The starting design was a 67-residue helical minibinder for which the model found no reliable placement on its target, a DUF6694 family lipoprotein from Alcanivorax. All structures and outcomes described here were computed, and none was measured.

Target sequence: MKGCVRLLFMMVALWLAGCAGPRIDGTSEESLLQTIDQVRASLPEDLHSQFNEALMLVAFSQIGQEYVAATSPEELAAAAEQVRSGLDSLSANQILRQARAIRAREQKMKSRESHRETP

Starting design: SEEIREAAQALFEAFVALFRRIPDARSRRFFRRRFRRDLGRLVERLGGDGGLEELVERFMRALEAEA

Predicted complex (target, then binder):
Amino acid sequence: MKGCVRLLFMMVALWLAGCAGPRIDGTSEESLLQTIDQVRASLPEDLHSQFNEALMLVAFSQIGQEYVAATSPEELAAAAEQVRSGLDSLSANQILRQARAIRAREQKMKSRESHRETP
Amino acid sequence: SEEIREAAQALFEAFVALFRRIPDARSRRFFRRRFRRDLGRLVERLGGDGGLEELVERFMRALEAEA
């Protein structure tokens, strides 16, 4: 037996615990909303508020770049679809990580805000 | 144009759907303020279409009422 089956079980279990957490399914509005709840639930409860902020920041940042650049109805419609596709396949940790990067970028852009104001 | 307003409507509806899944009132208020600011810039960029301005205002009031 040599424990090959046990090793495989342990490797599968570690994989499931490590990288196999639930992910956003952005292929439809219904699947998006259902998987948001599942992904949030995969985090410790004390991170749920942070996740809520991160989710909206990631969604807004991706879509905000698209619609700010839009010059036509087709580009705006693509931005609307991007709400779901931009979140698709992201895990809770990926959402938290992307939000951290967005905040860091915004902090740099807003360093003038703490001095404000006048150019 | 009517086509731009229809596309904007679809985008706004997608954000409303996401807001309804966020139970945290503080986060919802924070992002409502961001949307108001950034949607104002979108209206300016797209030439200040009067119907688009009115749509944005209606959308922002709907988000506030949902809270």

Each candidate was built from, and compared with, the best design so far, termed the incumbent. Throughout, changed residues belong to the binder, and the residues they touch belong to the target.

The first candidate combined p.Ala7Lys in helix 1 with p.Asp24Glu in the following loop, neither position having known contacts. Predicted affinity went down. The binder still lacked a dependable pose, leaving no structural explanation.

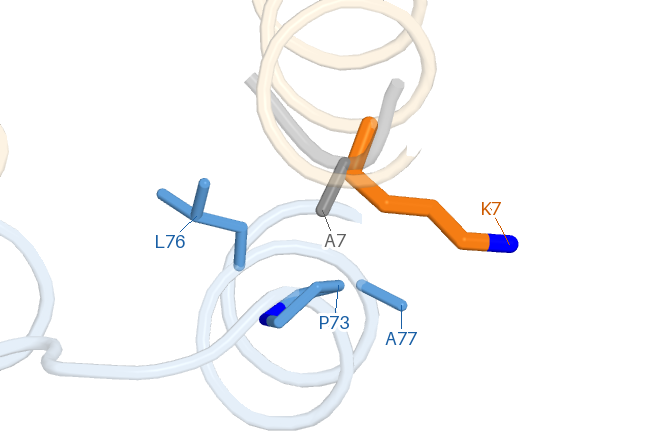
The p.Ala7Lys change near target Pro73, Leu76 and Ala77, with old side chains gray, new ones orange and target residues blue. Dashes in these pictures mark polar contacts in a single prediction; the text follows the consensus of the predictions, so the two can differ.

The change p.Ser27Thr altered an early residue of helix 2, likewise without known contacts. It appeared to boost predicted binding greatly, and this candidate became the incumbent. The binder now had a defined pose, with Thr27 against Glu53. Threonine keeps the hydroxyl and adds a methyl group, which may have helped seat this end of the helix.

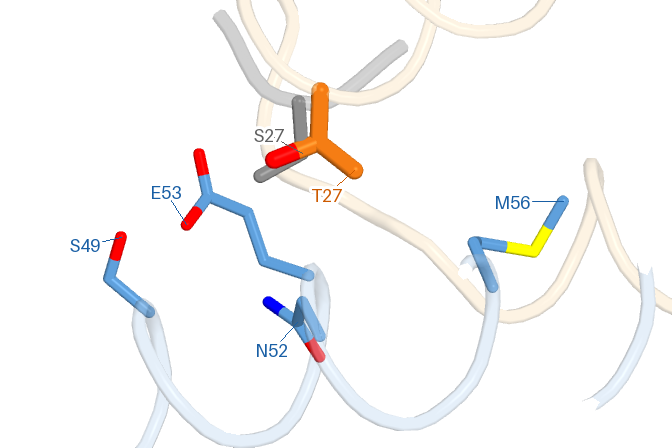
The p.Ser27Thr change with target Ser49, Asn52, Glu53 and Met56.

Next came p.Glu3Tyr, at a residue resting on Pro73, and p.Phe31Trp, at a ring lying against Met56, Leu57 and Phe60. Modelled binding was severely impaired. Tyr3 only grazed Ala77. Trp31 kept the same partners, but binder Phe19 lost Phe60, suggesting that the larger ring may have disturbed nearby packing.

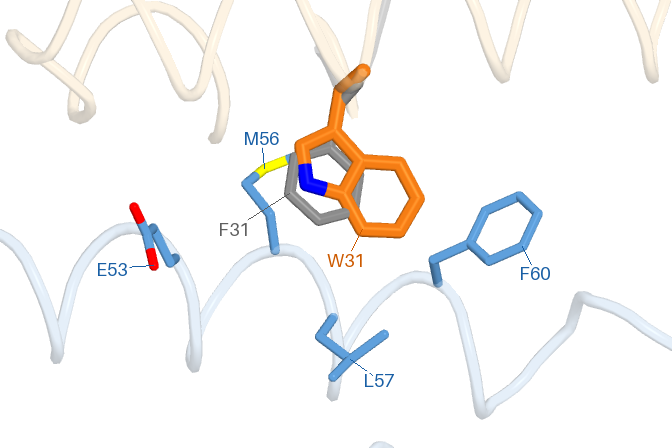
The p.Phe31Trp change with target Glu53, Met56, Leu57 and Phe60.

Another candidate joined p.Ile4Thr and p.Ala14Thr, at residues touching Pro73 and Val83 respectively, with p.Phe31Met. This variant was predicted to bind much worse. Thr4 made only glancing contacts, Thr14 had no stable partner, and Met31 did not reach Leu57. Nonpolar packing seemed to have thinned at all three sites.

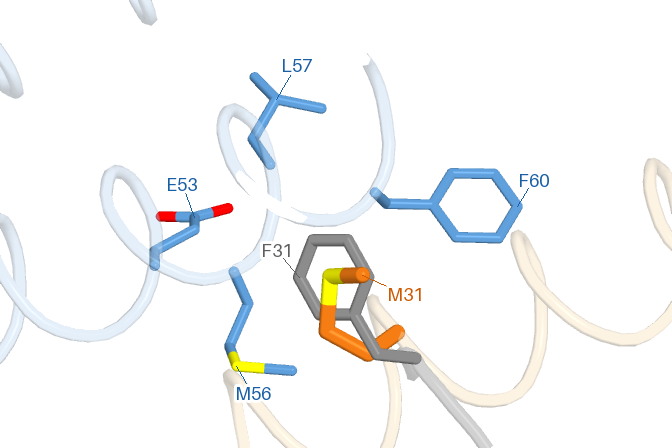
The p.Phe31Met change with target Glu53, Met56, Leu57 and Phe60.

In helix 2, p.Phe35Gln, p.Leu42Trp and p.Arg45Tyr were tried together. Phe35 had contacted Phe60 and Tyr67, Leu42 had contacted Leu76, and Arg45 had leaned on Ala69 while hydrogen bonding to the Val68 backbone. Introducing them sharply decreased predicted affinity, and the pose became uncertain. Lost aromatic packing, crowding or the missing hydrogen bond could each have contributed.

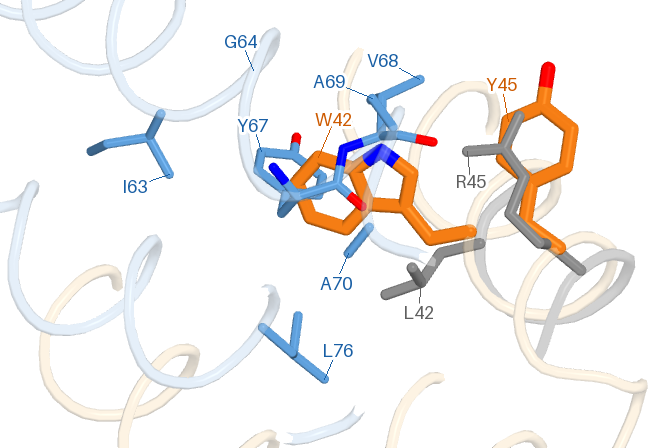
The p.Arg45Tyr and p.Leu42Trp changes, laid onto the earlier pose, with target Ile63, Tyr67, Val68, Ala69, Ala70 and Leu76.

The single change p.Ala7Met lengthened a side chain nestled against Leu76 and Ala77. Predicted affinity fell steeply. Met7 kept both partners and added Pro73, yet distant binder Phe19 lost Phe60. A long side chain at this close approach may have shifted the whole helix.

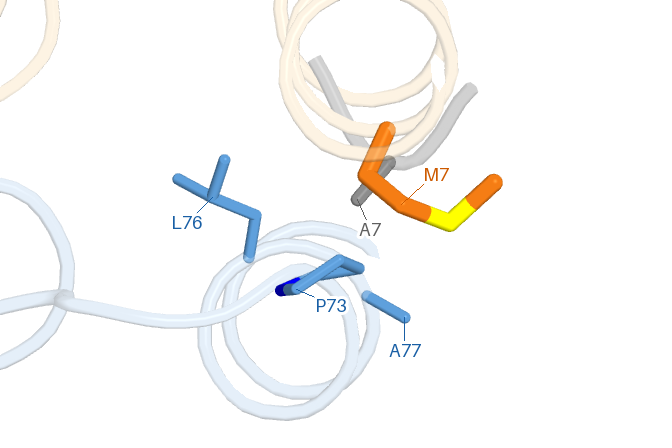
The p.Ala7Met change with target Pro73, Leu76 and Ala77.

Beside it, p.Ala8Val replaced a residue that only brushed Leu76. This appeared to compromise modelled binding. Valine came no closer, while the binder lost its hold on Ala77, Val68 and Thr71. The branched side chain, less suited to a helix than alanine, perhaps unsettled the fit.

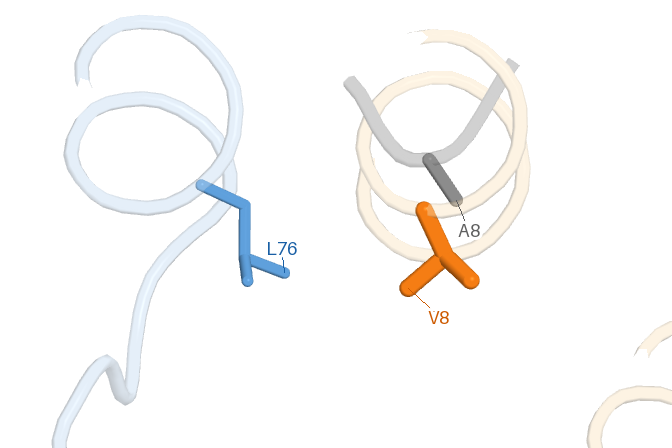
The p.Ala8Val change with target Leu76.

The change p.Ala14Leu enlarged a residue in contact with Val83. Predicted binding was roughly preserved, and the incumbent stayed. Leu14 also reached Glu29 and Ala80, but binder Ala17 lost Glu29 and binder Arg21 lost Ile36. There seemed to be room here, with gains and losses cancelling.

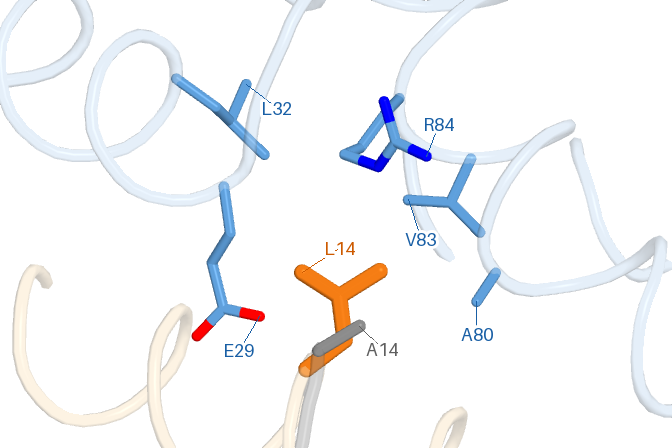
The p.Ala14Leu change with target Glu29, Leu32, Ala80, Val83 and Arg84.

The following candidate carried p.Glu3Leu, p.Leu11Ile and p.Leu39Phe. Glu3 had rested on Pro73, Leu11 on Tyr67 and Ala80, and Leu39 lightly on Tyr67. The variant was expected to bind worse. Leu3 kept Pro73, Ile11 exchanged Tyr67 for Ala79, and Phe39 met Ile63 and Tyr67. Binder Leu46 lost Thr71, but the contacts offered no clear explanation.

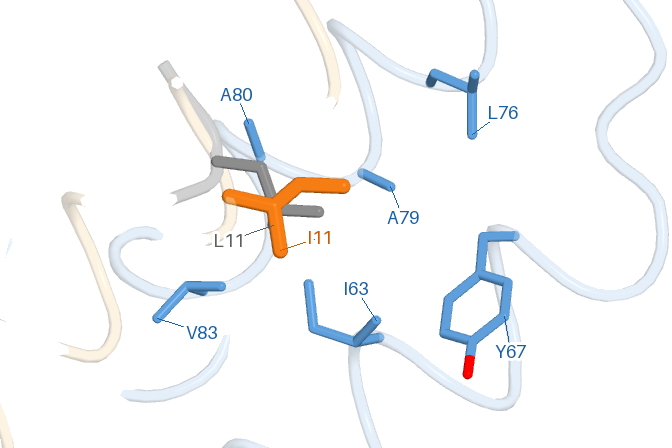
The p.Leu11Ile change with target Ile63, Tyr67, Leu76, Ala79, Ala80 and Val83.

With p.Ala8Glu, an acid replaced the alanine at the edge of Leu76. Introducing it greatly decreased computed affinity. Glu8 hydrogen bonded to Tyr67, but binder Phe19 and Phe31 both lost Phe60. As with valine, a larger residue here seemed to displace packing elsewhere.

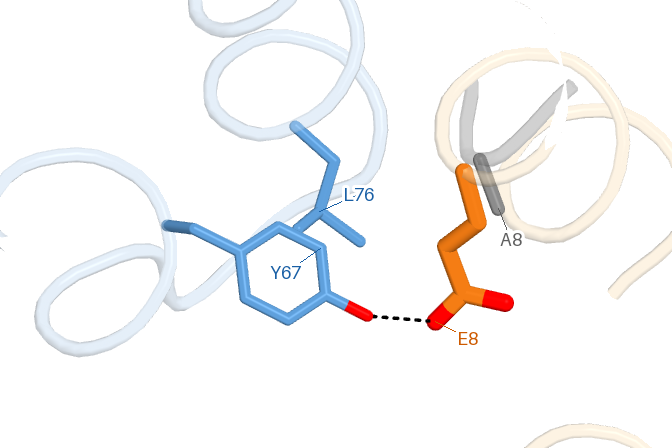
The p.Ala8Glu change with target Tyr67 and Leu76.

The changes p.Ala7Leu, p.Phe31Leu and p.Arg45Leu altered the residues facing Leu76 and Ala77, the patch from Met56 to Phe60, and the Val68 backbone, respectively. Predicted affinity dropped sharply, and no reliable pose remained. Leucine could not supply the arginine's hydrogen bond, although the other changes may have mattered as much.

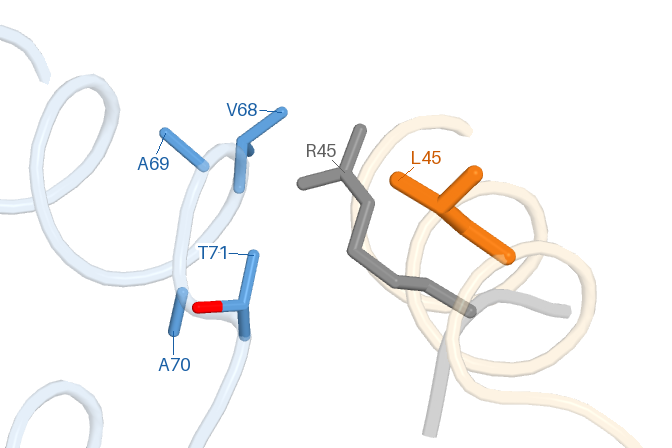
The p.Arg45Leu change, laid onto the earlier pose, with target Val68, Ala69, Ala70 and Thr71.

The next set, p.Phe19Asp, p.Arg34Leu and p.Phe35Tyr, involved residues that all touched Phe60. Phe19 also met Met56, Arg34 formed a salt bridge with Glu106, and Phe35 met Tyr67. It appeared to compromise predicted binding severely. Asp19 had no stable partner, and the others kept only Phe60. A charge beside this hydrophobic patch was plausibly costly.

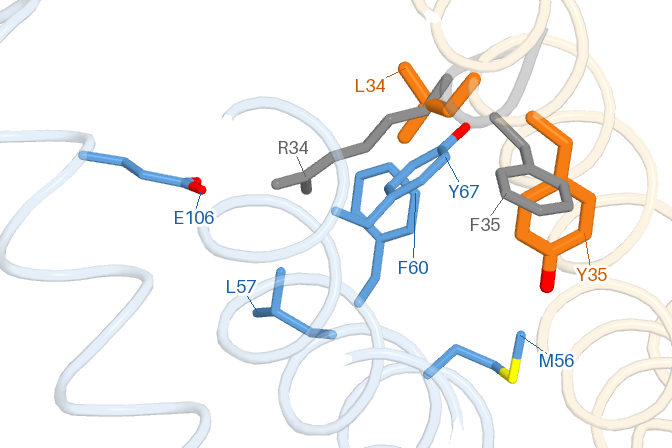
The p.Arg34Leu and p.Phe35Tyr changes with target Met56, Leu57, Phe60, Tyr67 and Glu106.

A further candidate paired p.Ala7Leu, facing Leu76 and Ala77, with p.Phe31Tyr, facing Met56, Leu57 and Phe60. Modelled binding was heavily impaired, and the placement became unreliable. Bulk at position 7 might have sufficed, given the methionine result, so the added hydroxyl could not be judged separately.

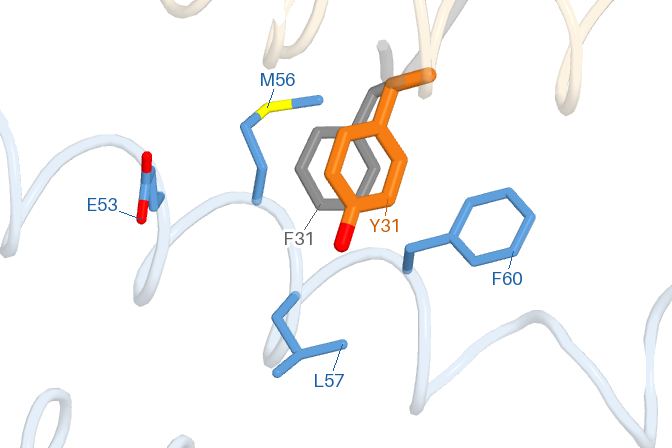
The p.Phe31Tyr change with target Glu53, Met56, Leu57 and Phe60.

Then p.Arg21Leu, p.Asp38Gln and p.Leu42Gln were combined. Arg21 had lain along Leu33 and Ile36, formed a salt bridge with Asp37 and made a backbone hydrogen bond with Arg40, despite their like charges. Asp38 had touched Val68 and hydrogen bonded to Tyr67, and Leu42 had touched Leu76. The variant was predicted to bind far worse and had no settled pose. Removing both a salt bridge and a hydrophobic contact may have loosened two separate anchors.

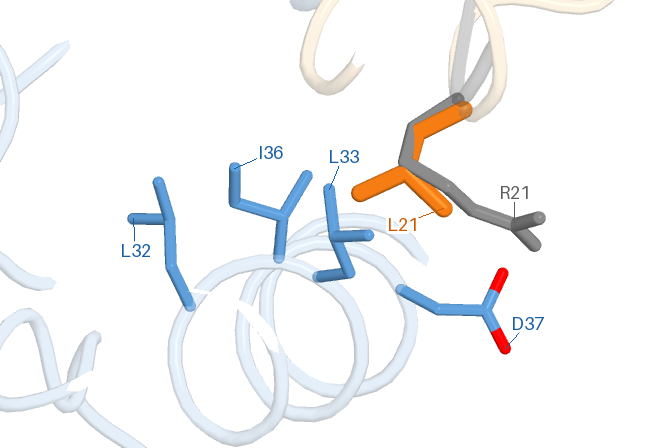
The p.Arg21Leu change with target Leu32, Leu33, Ile36 and Asp37.

The same arginine was replaced by p.Arg21Asp, alongside p.Arg26Trp, at a residue without a stable partner, and p.Phe31Ile at the Phe60 patch. Introducing them strongly decreased predicted affinity and left the pose undefined. Asp21 would have faced the like charge of Asp37, and isoleucine lacked the ring's flat surface.

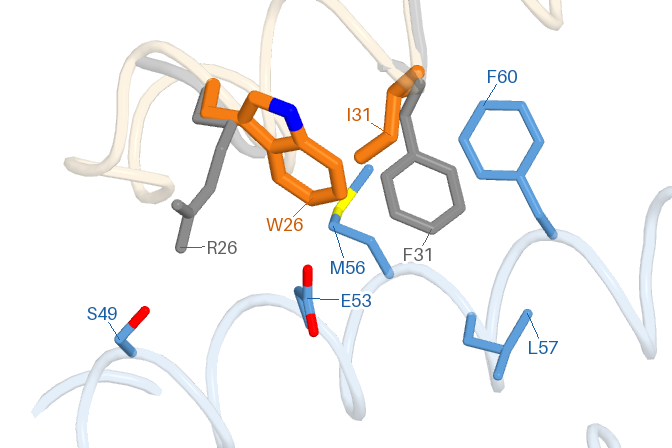
The p.Phe31Ile and p.Arg26Trp changes, laid onto the earlier pose, with target Ser49, Glu53, Met56, Leu57 and Phe60.

The change p.Ala14Leu returned with p.Leu18Ile and p.Arg41Gln. Ala14 had touched Val83, Leu18 had touched Val83 and Leu87, and Arg41 had no lasting contact. Predicted affinity went up, giving a new incumbent with all three changes. Leu14 spanned Glu29, Ala80, Val83 and Arg84, Ile18 turned to Leu32 and Ile36, and Gln41 met Ala69. Because leucine alone had been neutral, the gain probably required at least one companion.

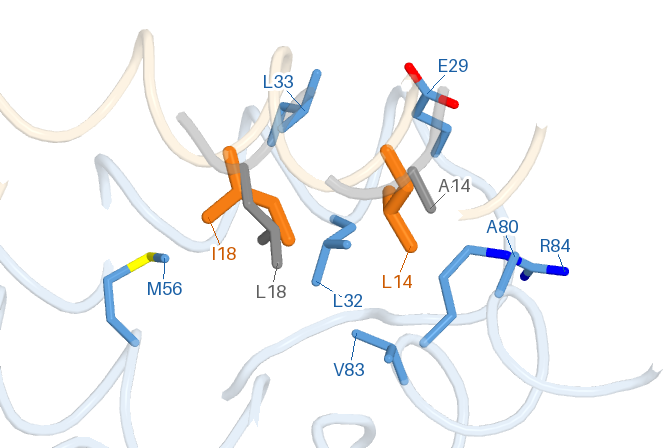
The p.Leu18Ile and p.Ala14Leu changes with target Glu29, Leu32, Leu33, Met56, Ala80, Val83 and Arg84.

On this background, p.Phe30Leu replaced a ring that skimmed Glu53, and p.Arg34Tyr replaced the arginine touching Phe60 and paired with Glu106. Together they appeared to boost modelled binding, and both were retained. Leu30 settled on Glu53 and Met56, while Tyr34 covered Met56, Leu57 and Phe60. Fuller coverage of this nonpolar surface seemingly outweighed the lost salt bridge.

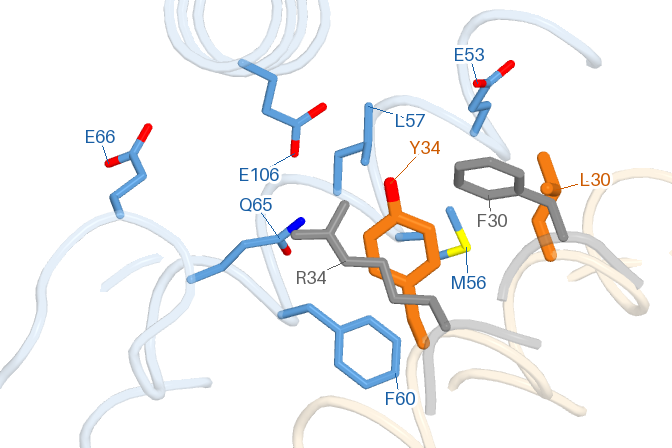
The p.Arg34Tyr and p.Phe30Leu changes with target Glu53, Met56, Leu57, Phe60 and Glu106.

The next changes were p.Leu11Tyr, p.Phe15Ile and p.Ile22Leu. Leu11 had contacted Ala79 and Ala80; Phe15, Ala59, Phe60, Ile63 and Val83; and Ile22, Asn52 and Leu55. Predicted binding was greatly impaired. Tyr11 spread over Ile63, Tyr67, Ala79 and Val83, but Ile15 kept only Ile63 and Leu22 only Asn52. The tyrosine apparently could not compensate for the missing central ring.

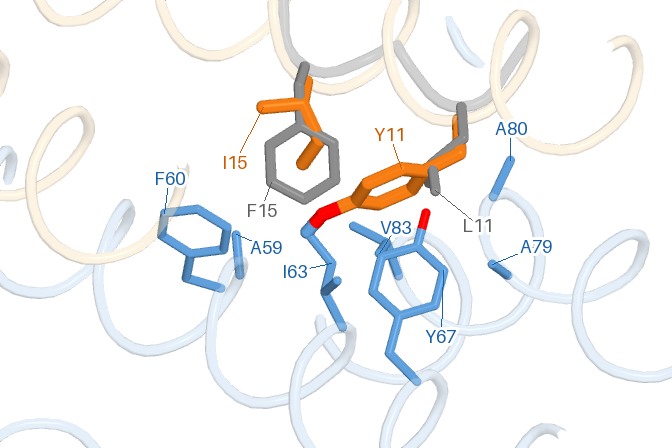
The p.Leu11Tyr and p.Phe15Ile changes with target Ala59, Phe60, Ile63, Tyr67, Ala79, Ala80 and Val83.

Another candidate combined p.Leu14Phe, p.Ala17Ser and p.Asp38Glu. Leu14 had been against Glu29, Ala80 and Val83, Ala17 against Leu33, and Asp38 against Phe60. This variant was predicted to bind better and became the incumbent. Phe14 additionally reached Leu32 and Arg84, Ser17 kept Leu33 and hydrogen bonded to Glu29, and Glu38 stayed on Phe60. A fuller pocket and a polar bond at its rim could both have helped.

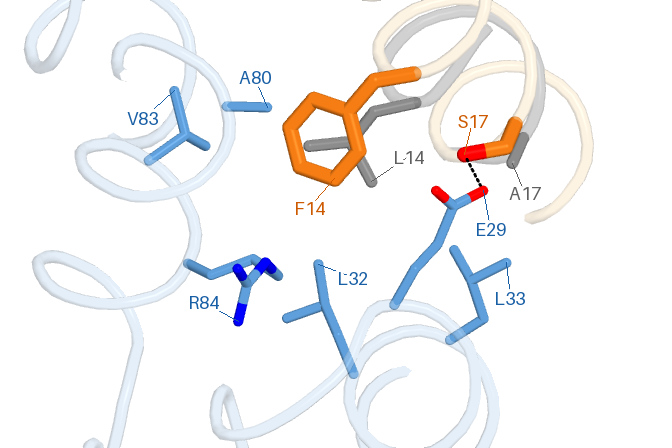
The p.Leu14Phe and p.Ala17Ser changes with target Glu29, Leu32, Leu33, Ala80, Val83 and Arg84.

That candidate was the best overall, with a confidently modelled interface and far better predicted binding than the start. It carried p.Ala14Phe, p.Ala17Ser, p.Leu18Ile, p.Ser27Thr, p.Phe30Leu, p.Arg34Tyr, p.Asp38Glu and p.Arg41Gln.

Final design: SEEIREAAQALFEFFVSIFRRIPDARTRRLFRRYFRRELGQLVERLGGDGGLEELVERFMRALEAEA

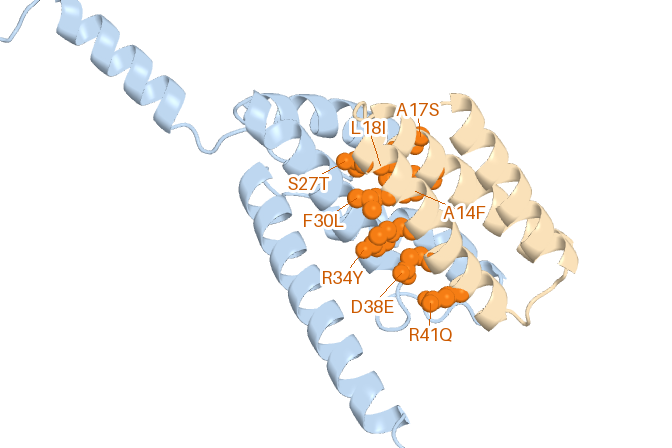
The final complex, with the target pale blue, the binder pale orange and side chains differing from the start as orange spheres.

The predictions favored a binder that covered the target's hydrophobic surface with two helices. Binder Phe15, Leu30, Phe31, Tyr34 and Phe35 supplied mostly aromatic packing over target Met56 to Ile63. Binder Phe14 filled the space near Val83, Leu11 lay on Ala79 and Ala80, and Leu42 and Leu46 lay on Leu76. At the margins, the favored binder residues were polar: Thr27 against Glu53, Ser17 bonded to Glu29, Asp24 to Ser49 and Asn52, Arg21 to Asp37, and Arg45 to the backbone of Ile63 and Val68.

The predictions argued against enlarging binder Ala7 or Ala8, even for added contacts. They also disfavored replacing binder Phe31, Phe15, Arg21, Leu42 or Arg45, or placing an acid at binder position 19, although these changes were only ever tested alongside others.